# Recognizing the small subunit of 3-isopropylmalate dehydratase with a minibinder

The target is the small subunit of 3-isopropylmalate dehydratase, an enzyme of leucine biosynthesis.

Target sequence: MTGRALKYGADVNTDVIIPSRYLSLVDPHELGKHAMEGLDSDFAVKVKEHDVLVAGRNFGCGSSREQAPLALKYAGVKCVLADSFARIFFRNAINIGLPVMECEGIHANVKEGDVLSVDPAKGVVRNHRTGIAWNVPPVPEFLLEIMEKGLVQYVKDRRDRR

The site is largely helical and mixes charged, polar and hydrophobic side chains. A 93-residue minibinder meets it mainly through its first and third helices.

Starting binder: MAEKLPEEEFREKFTDLLADVVFLLENGEDPFNEEIQERVQELKERADADSARLAINLLYQLAGEMKDEPDIQEFAAWAIKQYREVVEEEENQ

The predicted pose of the binder on its target:
């Protein structure tokens, strides 16, 4: 996939990604409307043009919130590239098919609006402006399938093969 | 005390459960029936926190893809609460 970078700093915690007052919402489309509300009131507009998040270290730190990566995905974020992630956030993001890729030095080597190519299947990220590339572990195959066809089709295809 | 399933085995059994929920809905049957509820509870008893997080995440995805299906919304909301108890229990220990 290809997208433009939307850049944030270090220590972006789950409280700013999805404020606690929205945690009772079940519909992920409603959660998405409130993504990043604790950090950037313009996020919903910005993400329409810049759908690859780039951040520093400890993205998703703070309390465990399954809703945080879900809110980002349904707000239109295609992936998150960060110097590092909190472990539980990283795991939750992978589980819902939001690609998260730990790219050491990405924050220092990306400017707002840079065009990035991201291949979660191969674990490759490239900045088109500079030619710098990062190689990271690929996303597990079953999650790539869910990302491609969606969960409902994935489980129907699994049932048909039984 | 119930023996916890390995994550891969839990994932396989839970996705089979979701497949049956979708099948019931498509055939005009109640996807939130007593048998489905019992299977959710049986898997809950065998879930560690990581498996419970996976279940919650898959349930949110189900709800998002089937937003116009009230029976699926009700099922997902209820099941998420079940598995969240597992996650919260570990966080309080």

Binder helix 1 follows the target's basic stretch from K156 to R162, while helix 3 passes target N92, I96 and L151. All structures and binding changes here come from a model's computed assessment of each interface, and none is measured. Each variant is made from, and compared with, the current lead, the best design so far.

## R to I at position 11 and F to W at position 23

This variant is predicted to bind more weakly than the starting design. On helix 1, position 11 still rests against target F142 and position 23 against target R159, so the contacts leave the decline unexplained.

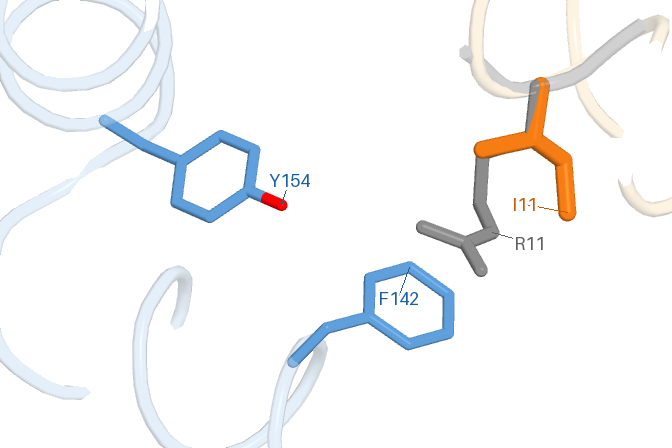
R to I at position 11 near target F142 and Y154, with the old side chain gray, the new one orange and target residues blue. Each close-up shows one of several predicted models, with close polar atoms joined by dashes; the text goes by what most predictions agree on, which may be fewer bonds.

## A to Q at position 19, R to F at position 53 and L to S at position 54

Predicted binding weakens. Binder Q19 reaches further than alanine, hydrogen bonding to target R162 and the V155 backbone. On helix 3, F53 leaves target I88 for E66 and N92, and the small S54 nearly loses target N95. Binder E7 also loses its salt bridge to target R91. The losses may outweigh the new bonds, but no substitution can be singled out.

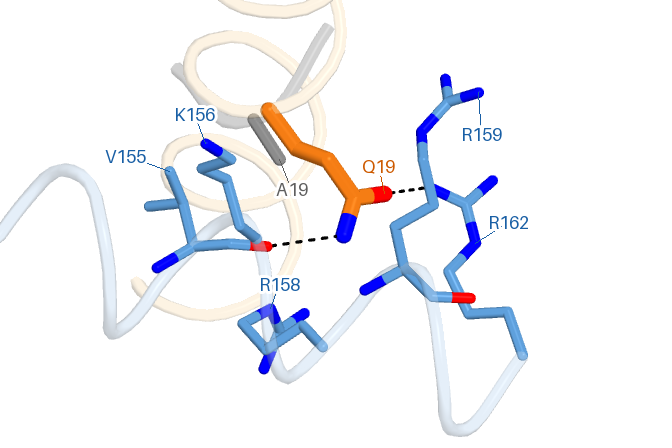
A to Q at position 19, with target V155, R158, R159 and R162.

## E to S at position 91

Predicted binding is essentially unchanged, and the substitution is not kept. The shorter serine gives up a hydrogen bond from helix 4 to target S64, which suggests that this bond contributes little.

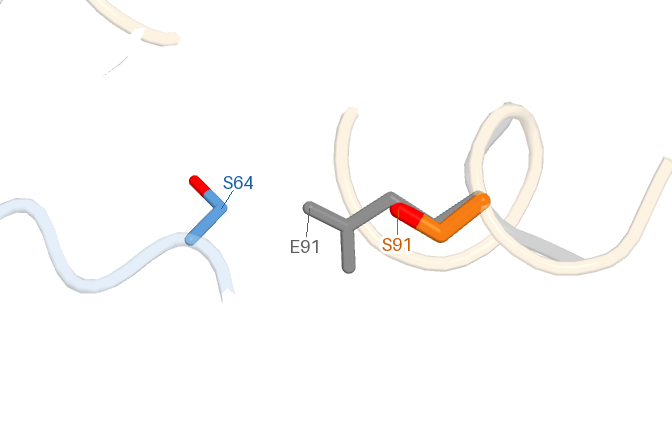
E to S at position 91, with target S64.

## E to D at position 7

The variant is predicted to bind about as tightly as the starting design, which remains the current lead. Aspartate keeps the charge but is a methylene shorter, and the salt bridge to target R91 disappears at no evident cost here.

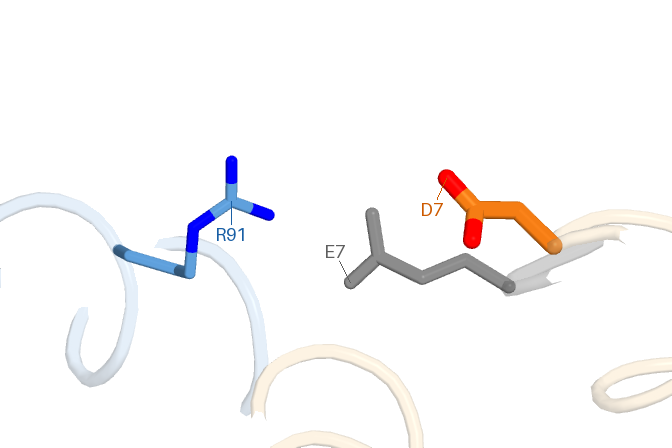
E to D at position 7, with target R91.

## E to Q at position 26, L to M at position 54 and Y to A at position 60

Together these substitutions weaken predicted binding. Neutral Q26 touches target K156 without the former salt bridge, while M54 meets target N95 as leucine does. Removing the binder's Y60 ring ends its packing with target V26, Q67 and L70 and its hydrogen bond to Q67. Hydrogen bonds from binder Q61 and E91 also go, so the cost may be shared.

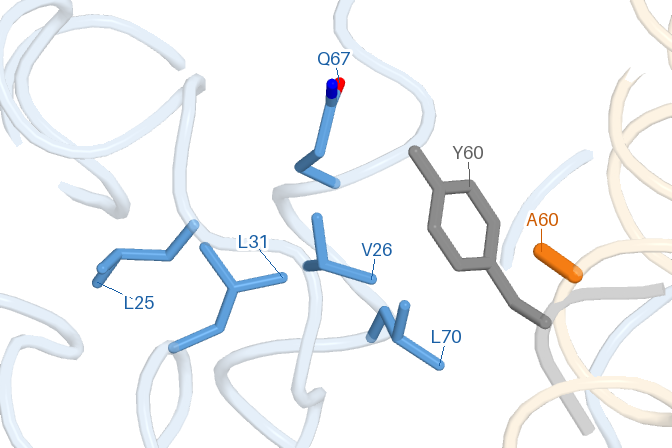
Y to A at position 60, with target V26, Q67 and L70.

## Q to W at position 61

This variant is predicted to bind more tightly and becomes the current lead. Glutamine, on helix 3, hydrogen bonds to the target's N95 backbone and touches I96 and L151. Tryptophan gives up that bond but spreads across target N95, I96, G97, I146 and L151, and its broad ring probably suits this largely nonpolar patch. Nearby, binder N57 gains packing against target N92 and a hydrogen bond to N95, while binder L58 parts from target L151.

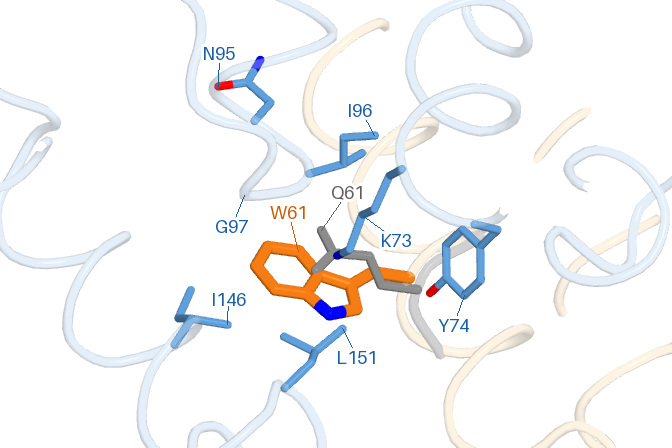
Q to W at position 61, with target N95, I96, G97, I146 and L151.

## R to P at position 11, D to N at position 50 and N to L at position 57

Predicted binding falls sharply. Binder P11 still touches target F142, although proline can strain a helix. Binder N50 stays against target R91 but lacks the charge for a salt bridge. Binder L57 contacts target E66, N92 and I96 without asparagine's hydrogen bonds to N92 and N95. Any of these changes could contribute.

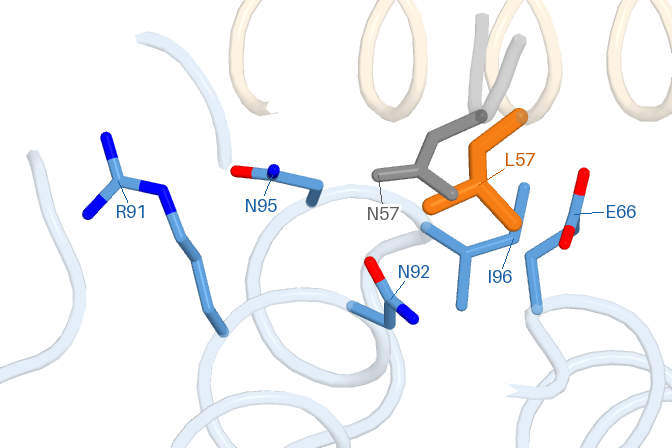
N to L at position 57, with target E66, N92, N95 and I96.

## N to I at position 57 and E to M at position 91

The pair is predicted to bind far more weakly. Binder I57 lies against target E66, N92, N95 and I96, but its side chain cannot hydrogen bond. Binder position 91 hardly engages the target before or after, so the likelier cause, though not isolated, is a hydrophobic group at 57 among polar neighbours.

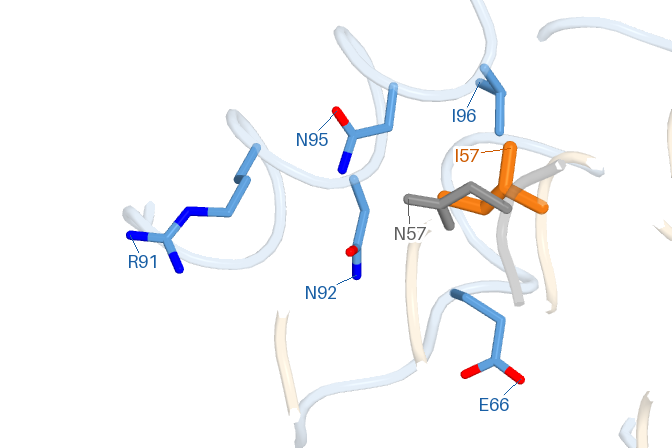
N to I at position 57, with target E66, N92, N95 and I96.

## A to G at position 49

Predicted binding holds level, and the current lead keeps alanine. Neither residue makes lasting contact with the target from this helix 3 position. The hydrogen bond from binder N57 to target N95 lapses, suggesting that it is dispensable.

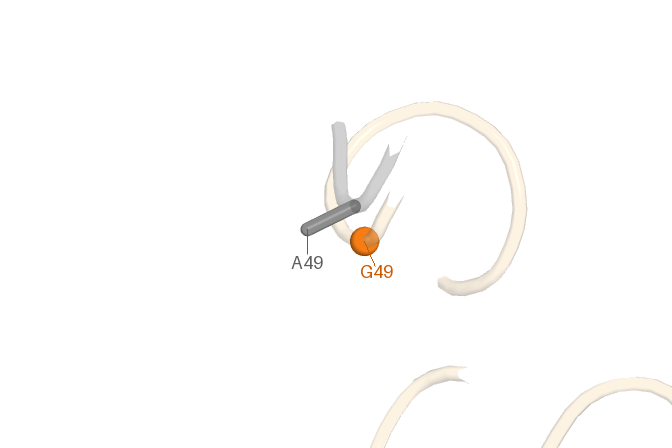
A to G at position 49, with no target residue close enough to show.

## R to S at position 11 and D to H at position 50

This variant is predicted to bind more weakly. Binder S11 no longer reaches target F142, and H50 replaces the salt bridge to target R91 with a hydrogen bond. A new salt bridge between binder R53 and target E66 apparently fails to compensate.

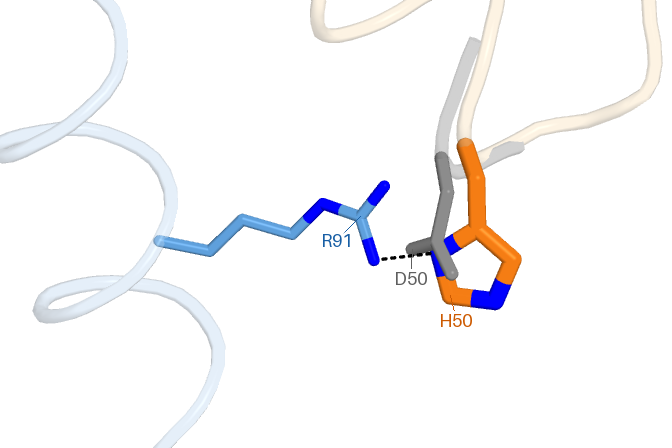
D to H at position 50, with target R91.

## E to L at position 7, L to I at position 18 and L to A at position 62

Weaker binding is predicted for this combination. Binder L7 forfeits the salt bridge to target R91, while I18 settles more closely against target V155. Binder position 62 grazes target L151 and V152 as leucine, and only L151 as alanine. The lost charge or lost bulk may matter, but their effects cannot be separated.

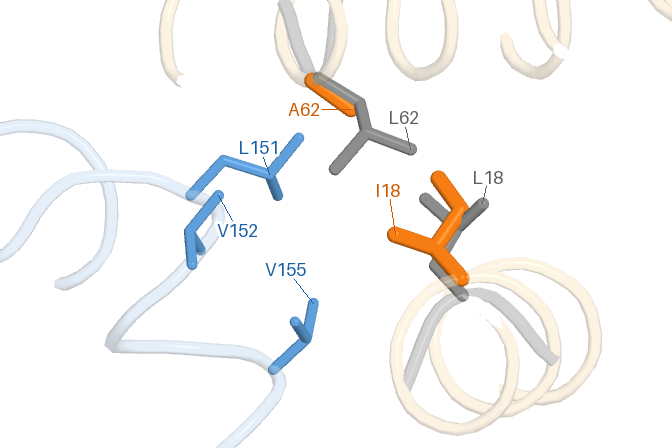
L to I at position 18 and L to A at position 62, with target L151, V152 and V155.

## Q to L at position 41 and W to Q at position 61

Predicted binding declines. Position 41, on helix 2, stays clear of the target in either form. Binder Q61 recovers its hydrogen bond to the target's N95 backbone but loses G97 and I146, the probable cause given the earlier gain from tryptophan alone.

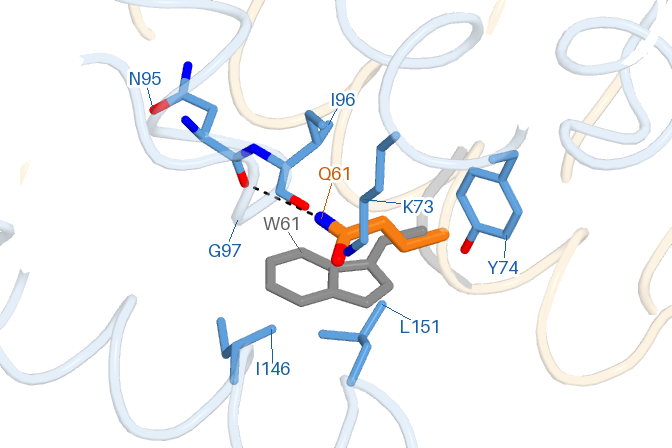
W to Q at position 61, with target N95, G97 and I146.

## A to G at position 19 and G to A at position 64

The variant is predicted to bind more tightly, and both substitutions join W61 in the current lead. On helix 1, G19 loosens contact with target V155. On helix 3, A64 exchanges glycine's backbone hydrogen bond to target H29 for packing against P28 and Y74. Binder Y60 also gains target P28 while losing its bond to Q67, and binder R53 bonds to target S64. A helix-favoring methyl group against the target's rings is a plausible benefit, although neither substitution is tested alone.

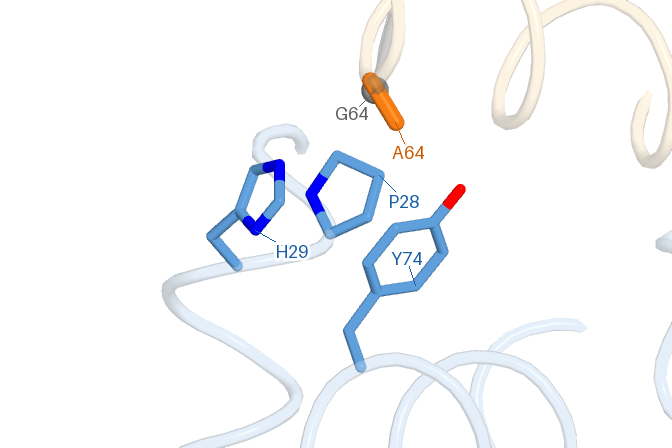
G to A at position 64, with target P28, H29 and Y74.

## W to Q at position 61

On its own, this reversion is predicted to bind far more weakly. Glutamine again bonds to the target's N95 backbone, but abandons G97, I146 and M147, which tryptophan covers in the current lead. Broad packing appears to be worth much more here than that hydrogen bond.

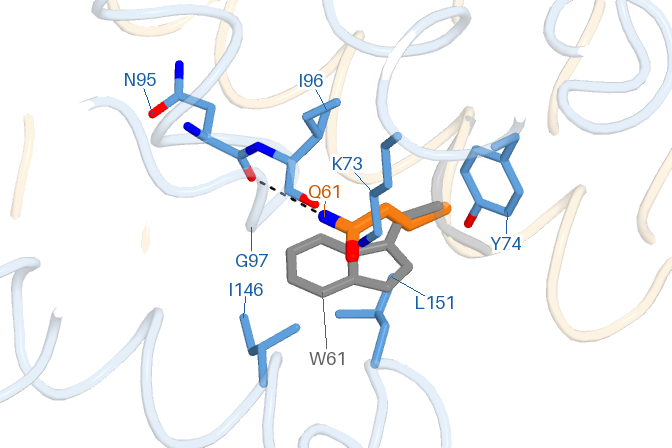
W to Q at position 61, with target N95, I96, G97, I146 and L151.

## E to D at position 12, T to F at position 15 and K to H at position 67

Predicted binding tightens, making this variant the current lead. On helix 1, T15 offers a hydrogen bond to target R158, whereas F15 nestles among target F142, I146, L151, Y154, V155 and R158. Binder D12 adds a salt bridge to its contact with R158, and loop position 67 still only brushes target H29. Filling the hydrophobic patch may be the main gain, but the new charge pair could share the credit.

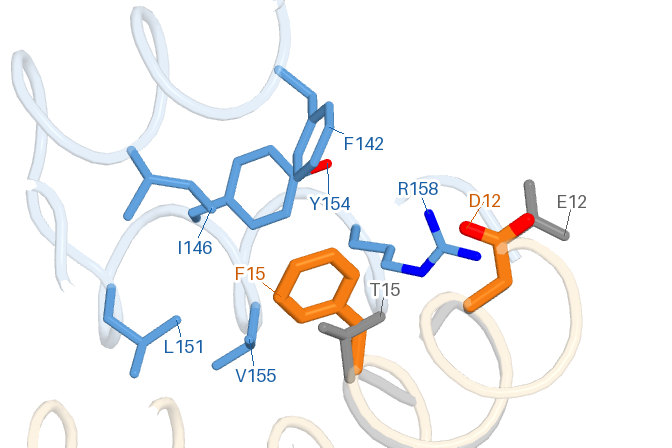
T to F at position 15 and E to D at position 12, with target F142, I146, L151, Y154, V155 and R158.

## E to K at position 65

The charge reversal weakens predicted binding. At the end of helix 3, glutamate lies against target G150, L151 and V152 and hydrogen bonds to the backbone of L151 and V152. Lysine's side chain cannot accept such bonds and only skims those residues. Binder F15 also loses contact with target L151.

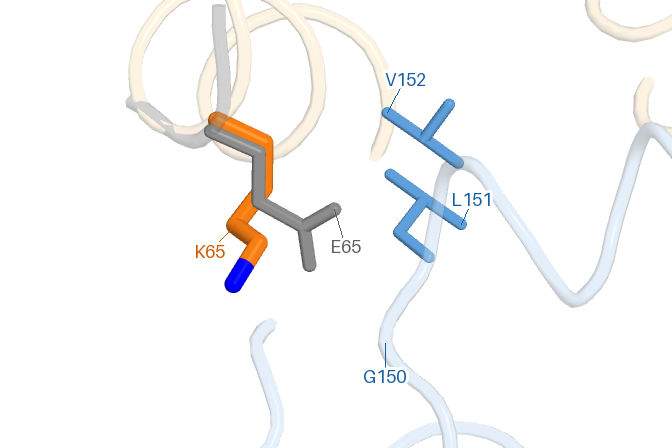
E to K at position 65, with target G150, L151 and V152.

## E to D at position 7

In the current lead, this substitution is predicted to weaken binding. The salt bridge to target R91 again disappears, while binder A77 gains contact with target V26. The contacts do not explain why a loss tolerated in the starting design now carries a cost.

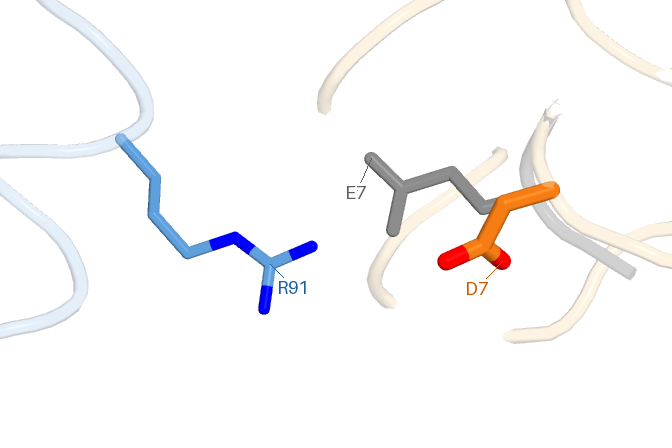
E to D at position 7, with target R91.

## E to I at position 65

This variant is predicted to bind far more weakly. Isoleucine keeps contact with target L151 and V152 but loses G150 and the backbone hydrogen bonds. Taken with the lysine result, this suggests that the position needs a hydrogen bond acceptor despite its hydrophobic neighbours.

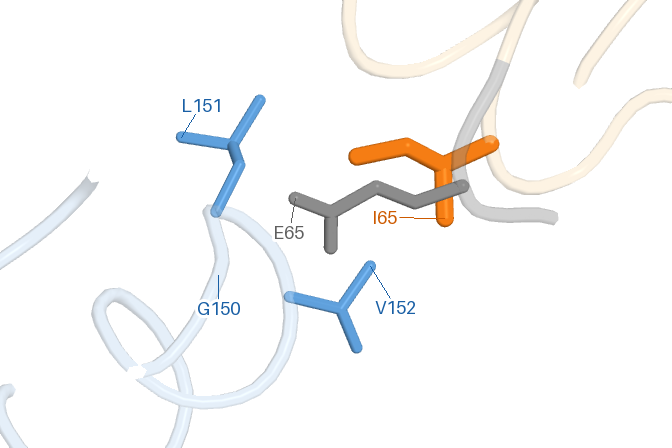
E to I at position 65, with target G150, L151 and V152.

## What the target asks of a binder

The best design carries D12, F15, G19, W61, A64 and H67. It is predicted to bind far more tightly than the starting design, and its interface is modelled with confidence.

Final binder: MAEKLPEEEFRDKFFDLLGDVVFLLENGEDPFNEEIQERVQELKERADADSARLAINLLYWLAAEMHDEPDIQEFAAWAIKQYREVVEEEENQ

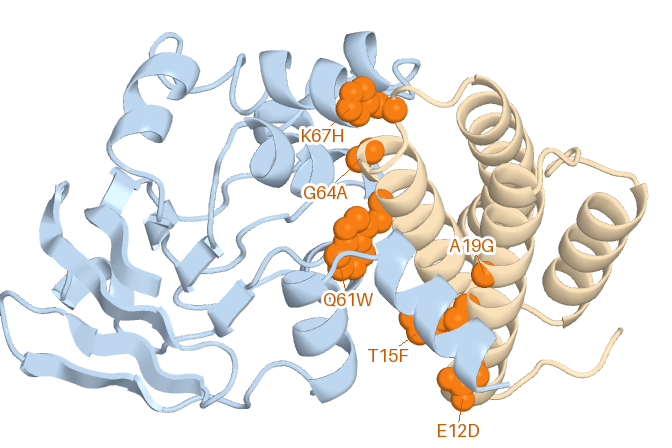
The final complex, with the target pale blue, the binder pale orange and side chains that differ from the start as orange spheres.

The predictions favor large aromatic side chains around target I146 and L151. The evidence is strongest for binder W61, which is tested alone. Binder F15 on the same patch, and the small A64 against target P28 and Y74, are supported only in combination with other substitutions. Binder Y60 also seems worth retaining against target V26 and L70.

Around this packing, the predictions favor specific polar partners: glutamate at binder position 65 for the target's L151 and V152 backbone, and probably asparagine at 57 for target N92. Acidic binder residues complement the target's basic ones, with E7 and D50 meeting R91, and D12, D16, D20 and E26 lining the stretch from K156 to R162, though most are not tested individually.

The predictions disfavor glutamine at binder position 61, lysine or isoleucine at 65 and, in the final background, aspartate at 7. Variants that place a hydrophobic residue at 57 or remove the charge at 50 also fare poorly, always alongside other substitutions.